Mutating a minibinder against a bacterial HPt domain-containing protein

The target is a bacterial HPt domain-containing protein.

Target sequence: MDIAKYRTLFLEEATEHLAEIGQALLVLEKDARAGEALDTVFRLMHSMKGMGASLGYDAVSELAHRLEDRLGAWKKCGGIDDPHGLALLFHGLESLERMVAAVRETAEAPPPDLALLGELGDREPEKKAPRLP

Starting binder sequence: SNSAWKERLARVFGVDVEDFKEIYDEALREVREAAGEEPDDDDDELYLTAEEYLALYERIGEKVDELKARQ

Modelled complex:
Amino acid sequence: MDIAKYRTLFLEEATEHLAEIGQALLVLEKDARAGEALDTVFRLMHSMKGMGASLGYDAVSELAHRLEDRLGAWKKCGGIDDPHGLALLFHGLESLERMVAAVRETAEAPPPDLALLGELGDREPEKKAPRLP
Amino acid sequence: SNSAWKERLARVFGVDVEDFKEIYDEALREVREAAGEEPDDDDDELYLTAEEYLALYERIGEKVDELKARQ
């Protein structure tokens, strides 16, 4: 199978997804309860997770998964209620952008962002059903 | 826009833009159908698994190769 074709497909679709995430994050910056924007980021992170896993880009898949979990919890709460949540999403976007750029430059699986994964673990939302105020 | 990245892919693969868009949409439809998804029955957009993305990429690559072989 032609891995170079698969990589090319990944690179172009992932780059577009990340651009769309960036636009949705700008909406959330103005309104942390913008449900459509929150749903958009959630869906695109889910796609990034699947795309990364399909090619064995575990760094992409793991980071996207962790961000997806946070977004899912915020969706259930009706918005980003964590004062550091938006900054965390921008940091996640920047890290995914670096990973995609690394794939484009090296044609190899990108390394994990261990510092950010640690930060996501330290701020992981509650796993129980959310309670709204 | 969403179509701009498909235009870039068409240029990279050396195929007509409209042909590539059709290839992509057809491959996606085939993968979703093989997964048992009903586009008309489901209000929620279904997300592809890692295995389904790999199948999608394989189908796209095959259709691109077939198209280029006709030149």

All the structures and outcomes below are computed predictions, not laboratory measurements.

Mutant 1. What does W5->M do? W5, in the binder's first helix, lies against target E12, E13 and E16. Result: predicted affinity is higher, and this mutant becomes the running best. M5 keeps the same neighbours, and its flexible side chain may fit the carbon stems of these glutamates better than a rigid ring. Elsewhere, binder Y24 meets target E13, binder Y57 reaches target F10, and binder L46 gains a backbone hydrogen bond to target S47.

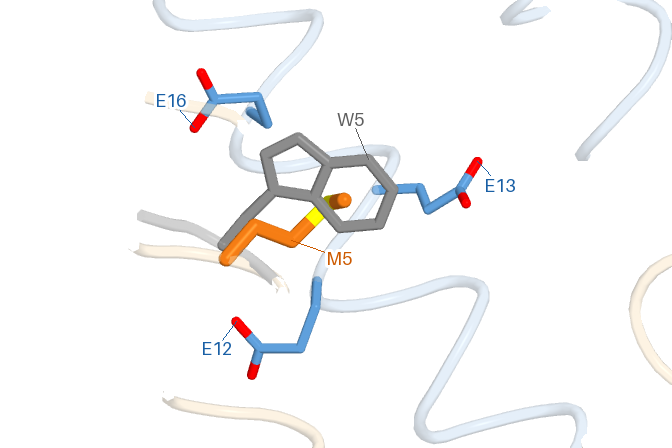
W5->M beside target E12, E13 and E16, with the old side chain in gray, the new one in orange and target residues in blue. Here and below, any dashes link polar atoms that lie close in one sampled model; some don't hold up in repeat predictions, and the text doesn't count them.

Mutant 2. How does the binder respond to D43->H? Its D43 sits in a loop and makes no consistent contact with the target. Result: predicted binding is essentially unchanged, and the running best keeps D43. The histidine finds no lasting partner either, which probably explains why removing the negative charge matters so little.

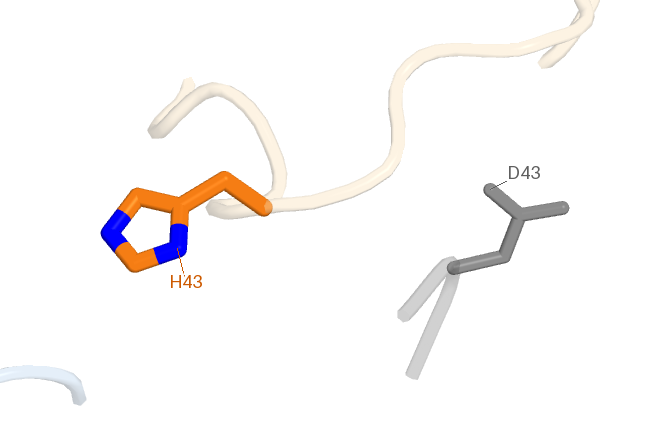
D43->H, with the old binder laid onto the new pose and no target residue near enough to draw.

Mutant 3. What happens with F13->Y and L46->F together? Binder F13, in helix 1, rests on target K5, T8 and L9, while L46 in the binder's loop has its backbone hydrogen bond to target S47. Result: the pair comes out behind in the prediction and is dropped. Y13 still touches target L9 and hydrogen-bonds to the backbone of K5, but leaves T8. F46 has no stable partner. Either loss could be responsible.

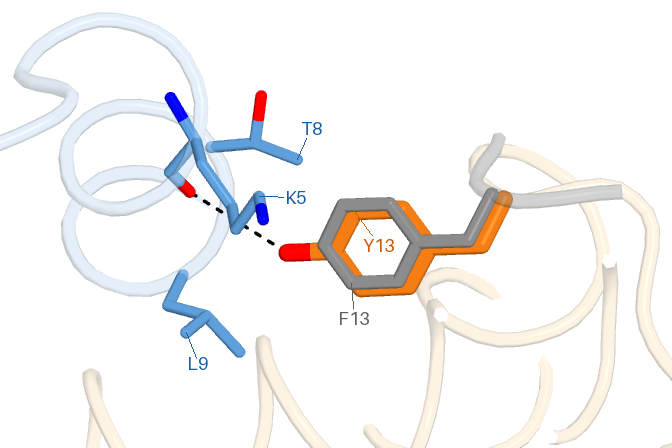
F13->Y with target K5, T8 and L9.

Mutant 4. What comes of combining M5->R, Y53->K and E58->G? Binder M5 lies along target E12, E13 and E16. In binder helix 3, Y53 covers target S47, G50 and M51, and E58 grazes target M1 and Y6. Result: this mutant scores far below the running best and is set aside. The prediction cannot place the binder reliably, so there are no new contacts to interpret, and no single mutation can be blamed.

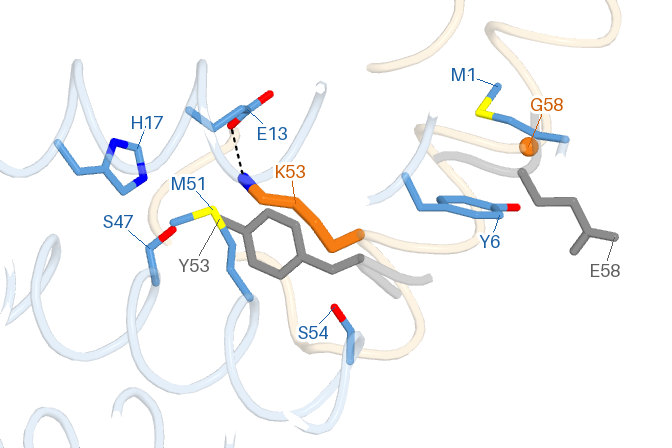
Y53->K and E58->G with target M1, Y6, E13, H17, S47, M51 and S54.

Mutant 5. How does Y53->K fare alongside N2->S and G61->L? Binder Y53 covers target S47, G50 and M51. N2, in helix 1, only brushes target E16, and G61, in helix 3, hardly reaches target M1 and K5. Result: predicted binding is improved, and all three mutations join M5 in the running best. K53 forms a salt bridge with target E13 and leans on M51 and S54, L61 settles against target K5, Y6 and L9, and S2 still only brushes E16. The added charge pair and nonpolar packing plausibly outweigh the contacts lost by binder Y24, L46 and I60, though this mutant alone cannot divide the credit.

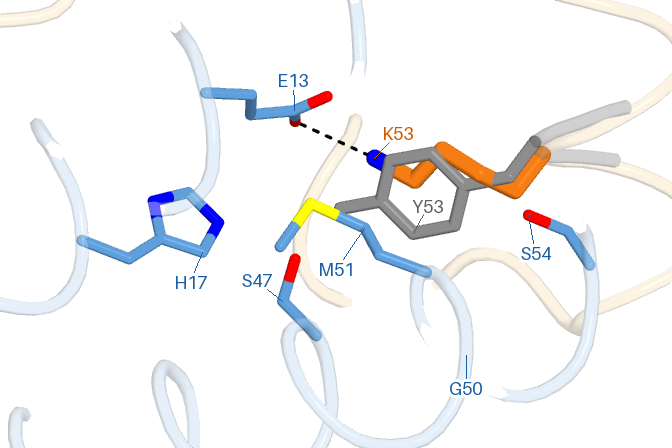
Y53->K with target E13, H17, S47, G50, M51 and S54.

Mutant 6. What is the effect of M5->H? The binder's methionine still runs alongside target E12, E13 and E16. Result: predicted affinity is lower, so M5 stays. Histidine touches the same glutamates, so the contacts do not explain the drop. Perhaps a stiff, polar ring follows their stems less closely than methionine does.

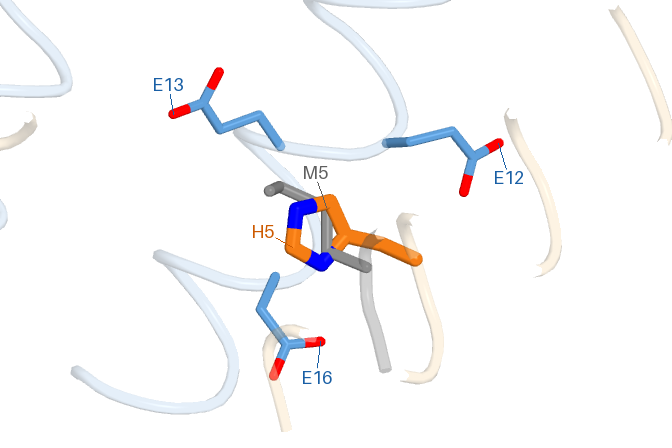
M5->H next to target E12, E13 and E16.

Mutant 7. And what about M5->N? This puts a small amide in place of the same methionine on target E12, E13 and E16. Result: the mutation is expected to reduce affinity and is not kept. N5 reaches only E16, suggesting that it is too short and polar to cover the patch. A hydrogen bond to target E16 passes from binder S1 to S2, and binder D43 and Y47 lose their polar links to target R43.

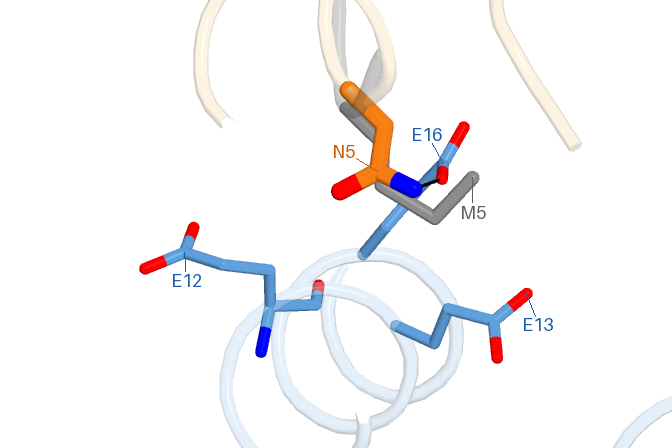
M5->N next to target E12, E13 and E16.

Mutant 8. What follows from L61->G, which restores the starting residue? Binder L61 sits against target K5, Y6 and L9. Result: the reversion scores below the running best, which retains L61. Glycine only skims target M1 and K5, although binder I60 regains its contact with target L9. This single change shows that the leucine contributes to the predicted binding, probably by burying nonpolar surface and perhaps by steadying helix 3.

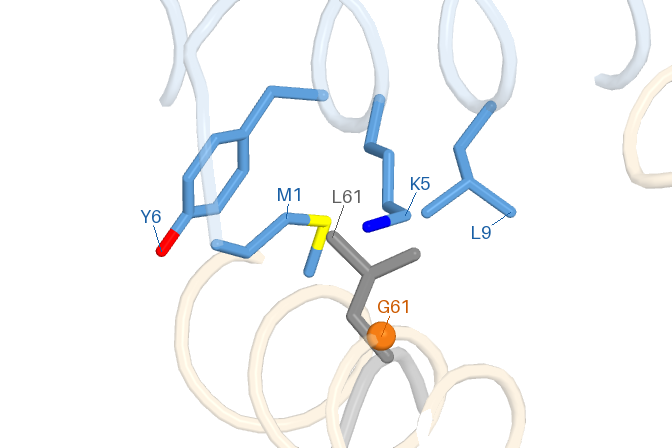
L61->G with target M1, K5, Y6 and L9.

Mutant 9. How does helix 3 take A50->P and K53->F? Binder A50 nestles against target G50 and A53, while binder K53 pairs with target E13 and touches M51 and S54. Result: predicted binding is greatly reduced, and neither mutation is kept. P50 holds on to G50 alone, and F53 contacts target Y6, L9, F10, E13 and M51. The binder shifts, gaining contacts near the start of the target chain while its F13 loses target T8 and L9. Likely causes include the missing salt bridge to E13 and proline's tendency to distort a helix.

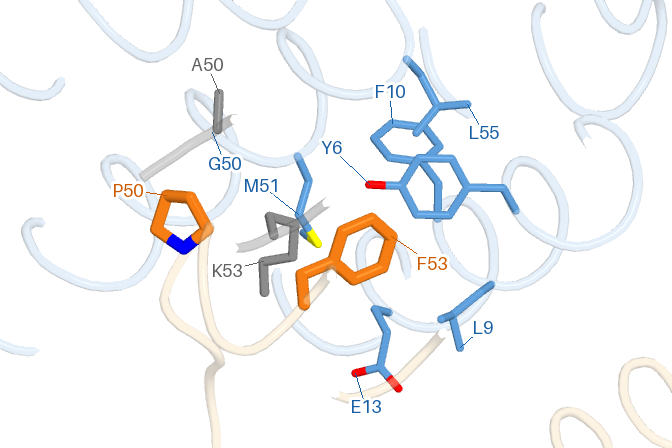
K53->F and A50->P with target Y6, L9, F10, E13, G50, M51 and L55.

Mutant 10. Where do A50->R and Y57->L lead? Binder A50 sits close to target G50 and A53. Further along helix 3, Y57 lies among target Y6, L9, F10 and L55 and hydrogen-bonds to E13. Result: the mutant comes out far behind in the prediction and is discarded. No dependable bound arrangement emerges. Arginine may be too large for alanine's space, and leucine lacks tyrosine's reach and hydroxyl, but these effects cannot be separated.

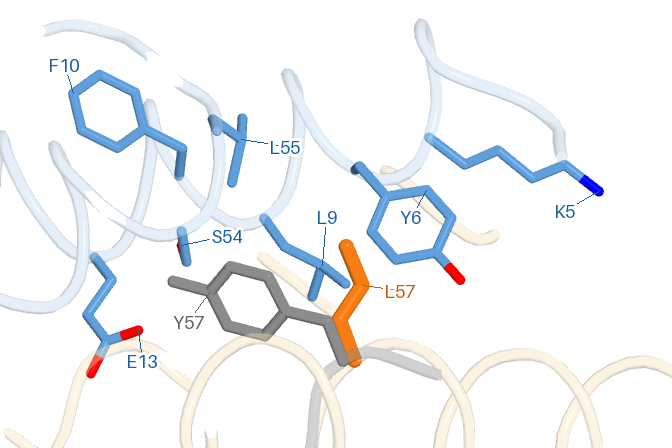
Y57->L, with the mutant laid onto the earlier design's pose, among target K5, Y6, L9, F10, E13, S54 and L55.

Mutant 11. What do M5->Y, L46->N and Y57->H do together? Binder M5 covers target E12, E13 and E16, and binder L46 now rests on target L44 and S47. Y57 contacts target Y6, L9, F10, L55 and E13. Result: predicted affinity is much lower, and the running best stands. Y5 loses target E12, and N46 makes only glancing contacts. H57 keeps target Y6, L9 and the hydrogen bond to E13, but loses F10 and L55. Packing thins at every mutated site, so the cost may be shared.

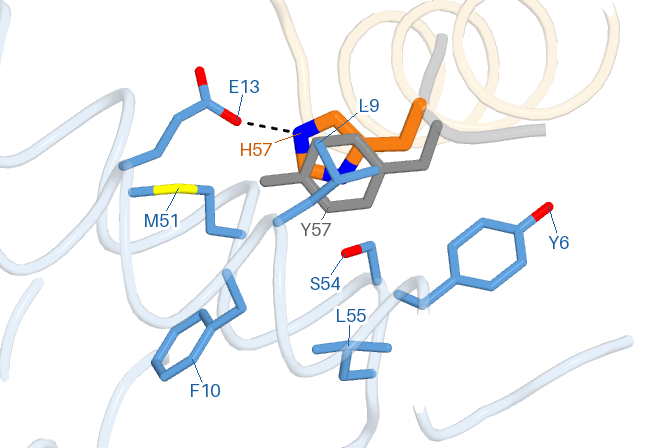
Y57->H with target Y6, L9, F10, E13, M51, S54 and L55.

Mutant 12. What if M5->H comes with R8->N and L61->Y? Binder M5 lies on target E12, E13 and E16, its helix 1 neighbour R8 forms salt bridges with E12 and E16, and L61 meets target K5, Y6 and L9. Result: the combination scores far below the running best and is dropped. The binder's placement is too uncertain to read contacts from. M5->H is already unfavorable alone, and lost charge pairing or a bulky ring at 61 may add to the penalty.

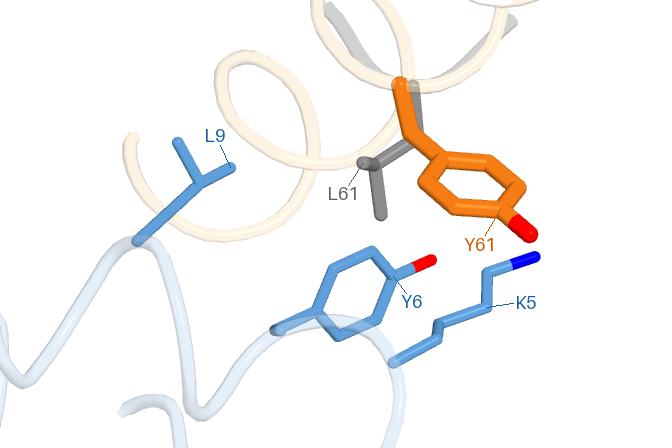
L61->Y with target K5, Y6 and L9.

Mutant 13. What does K53->S do by itself? The binder's lysine forms a salt bridge with target E13 and lies across M51 and S54. Result: the mutation is expected to reduce affinity sharply, so K53 remains. Serine scarcely reaches target G50, M51 and S54, while binder I60 picks up target L9. Lysine probably offers both a useful charge and the length to pack, and serine removes both at once.

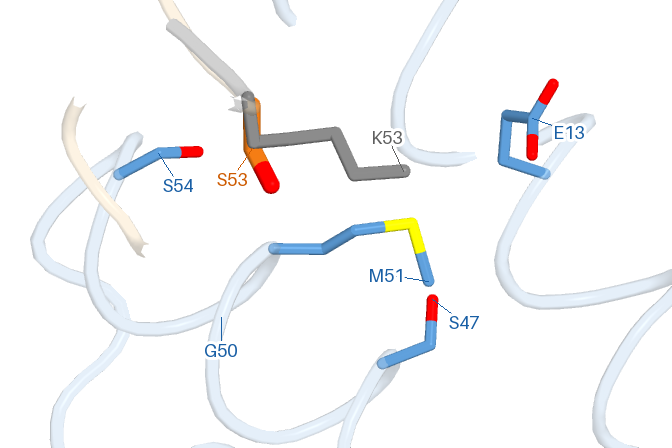
K53->S with target E13, S47, G50, M51 and S54.

Mutant 14. How do D43->P and L61->F fare? In the running best, binder D43 has a salt bridge with target R43, and L61 touches target K5, Y6 and L9. Result: predicted binding is strongly reduced, and both mutations are left behind. P43 has no regular partner, though binder D44 takes over the salt bridge. F61 keeps leucine's neighbours, but binder Y57 loses target F10 and L55, and binder S1 loses its hydrogen bond to target E16. The larger ring may unseat Y57, or proline may reshape the loop.

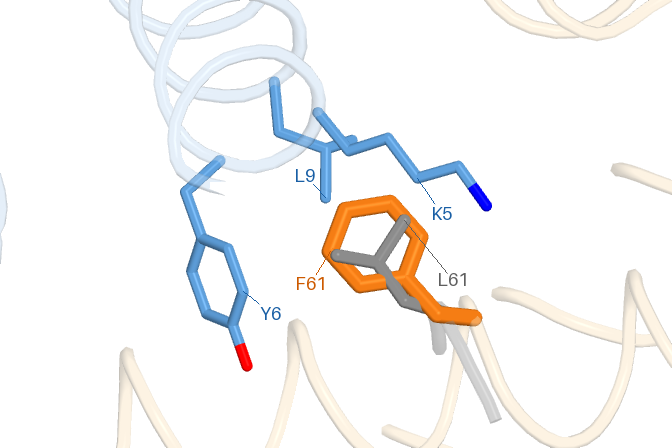
L61->F with target K5, Y6 and L9.

Mutant 15. What happens when D43->H is paired with E58->G? Binder D43 forms its salt bridge with target R43, and binder E58 rests against target Y6. Result: the pair comes out ahead in the prediction and enters the running best. H43 has no persistent contact, G58 only grazes Y6, and binder Y47 loses its hydrogen bond to target R43, while binder A50 gains target S54. These contacts do not readily explain the gain. The neutral outcome of mutant 2 hints that E58->G is responsible, but D43 has no salt bridge in that background, so the credit remains uncertain.

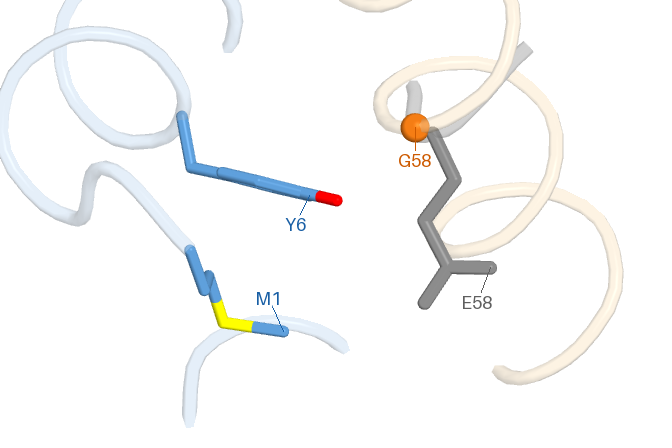
E58->G with target M1 and Y6.

Mutant 16. What is the effect of L9->K? The binder's L9, in helix 1, lies against target T8, L9 and E12. Result: predicted affinity is far lower, and the leucine stays. K9 still touches target L9 and E12 and hydrogen-bonds to the backbone of that leucine, but it loses T8 and forms no salt bridge. The likely cost is a partly buried charge where a nonpolar side chain fits well.

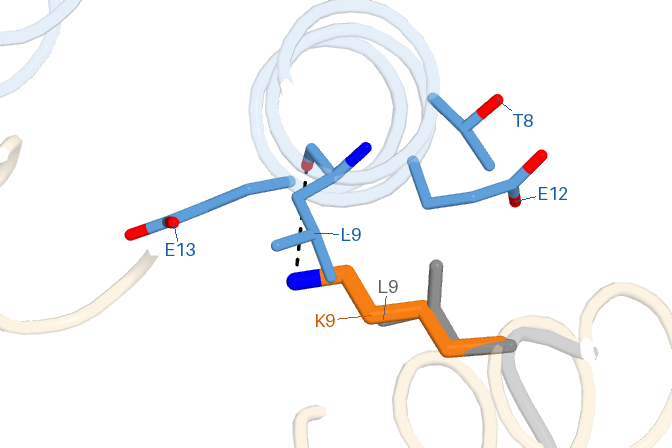
Binder L9->K with target T8, L9, E12 and E13.

The best design overall is mutant 15, which comes out far ahead of the starting binder in the prediction and has a confidently modelled interface. It carries N2->S, W5->M, D43->H, Y53->K, E58->G and G61->L.

Final binder sequence: SSSAMKERLARVFGVDVEDFKEIYDEALREVREAAGEEPDDDHDELYLTAEEKLALYGRILEKVDELKARQ

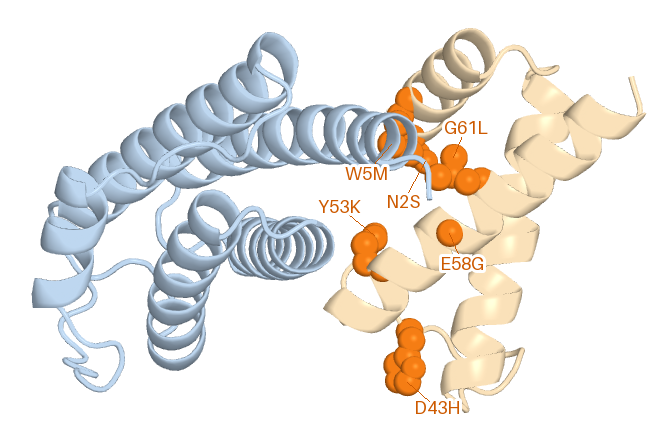
The whole final complex, with the target in pale blue, the binder in pale orange and the side chains that differ from the start as orange spheres.

What does this target want from a binder? The predictions favor nonpolar cover for the target helix surface from K5 to F10, supplied by binder L9, V12 and F13 in helix 1 and L54, Y57 and L61 in helix 3. Leucine is preferred over lysine at 9 and over glycine at 61. On the target stretch from R43 to S54, binder L46, Y47 and the small A50 extend the packing.

Around the target's glutamates, the predictions favor side chains long enough to pack. Binder K53 pairs with target E13 while lying on M51 and S54, and Y57 offers its hydroxyl to the same glutamate. At binder position 5, flexible methionine does better than tryptophan, histidine or asparagine. Binder R8 and D65 add salt bridges to target E12 and K5, respectively, whereas the acidic side chains at binder 43 and 58 can be given up together.

The predictions argue most directly against a charge at binder position 9, a short polar residue at 5 or 53, and glycine at 61. Aromatic rings at 61, proline or arginine at 50, and replacements for R8, F13, L46 or Y57 also call for caution, although each appears only alongside other mutations.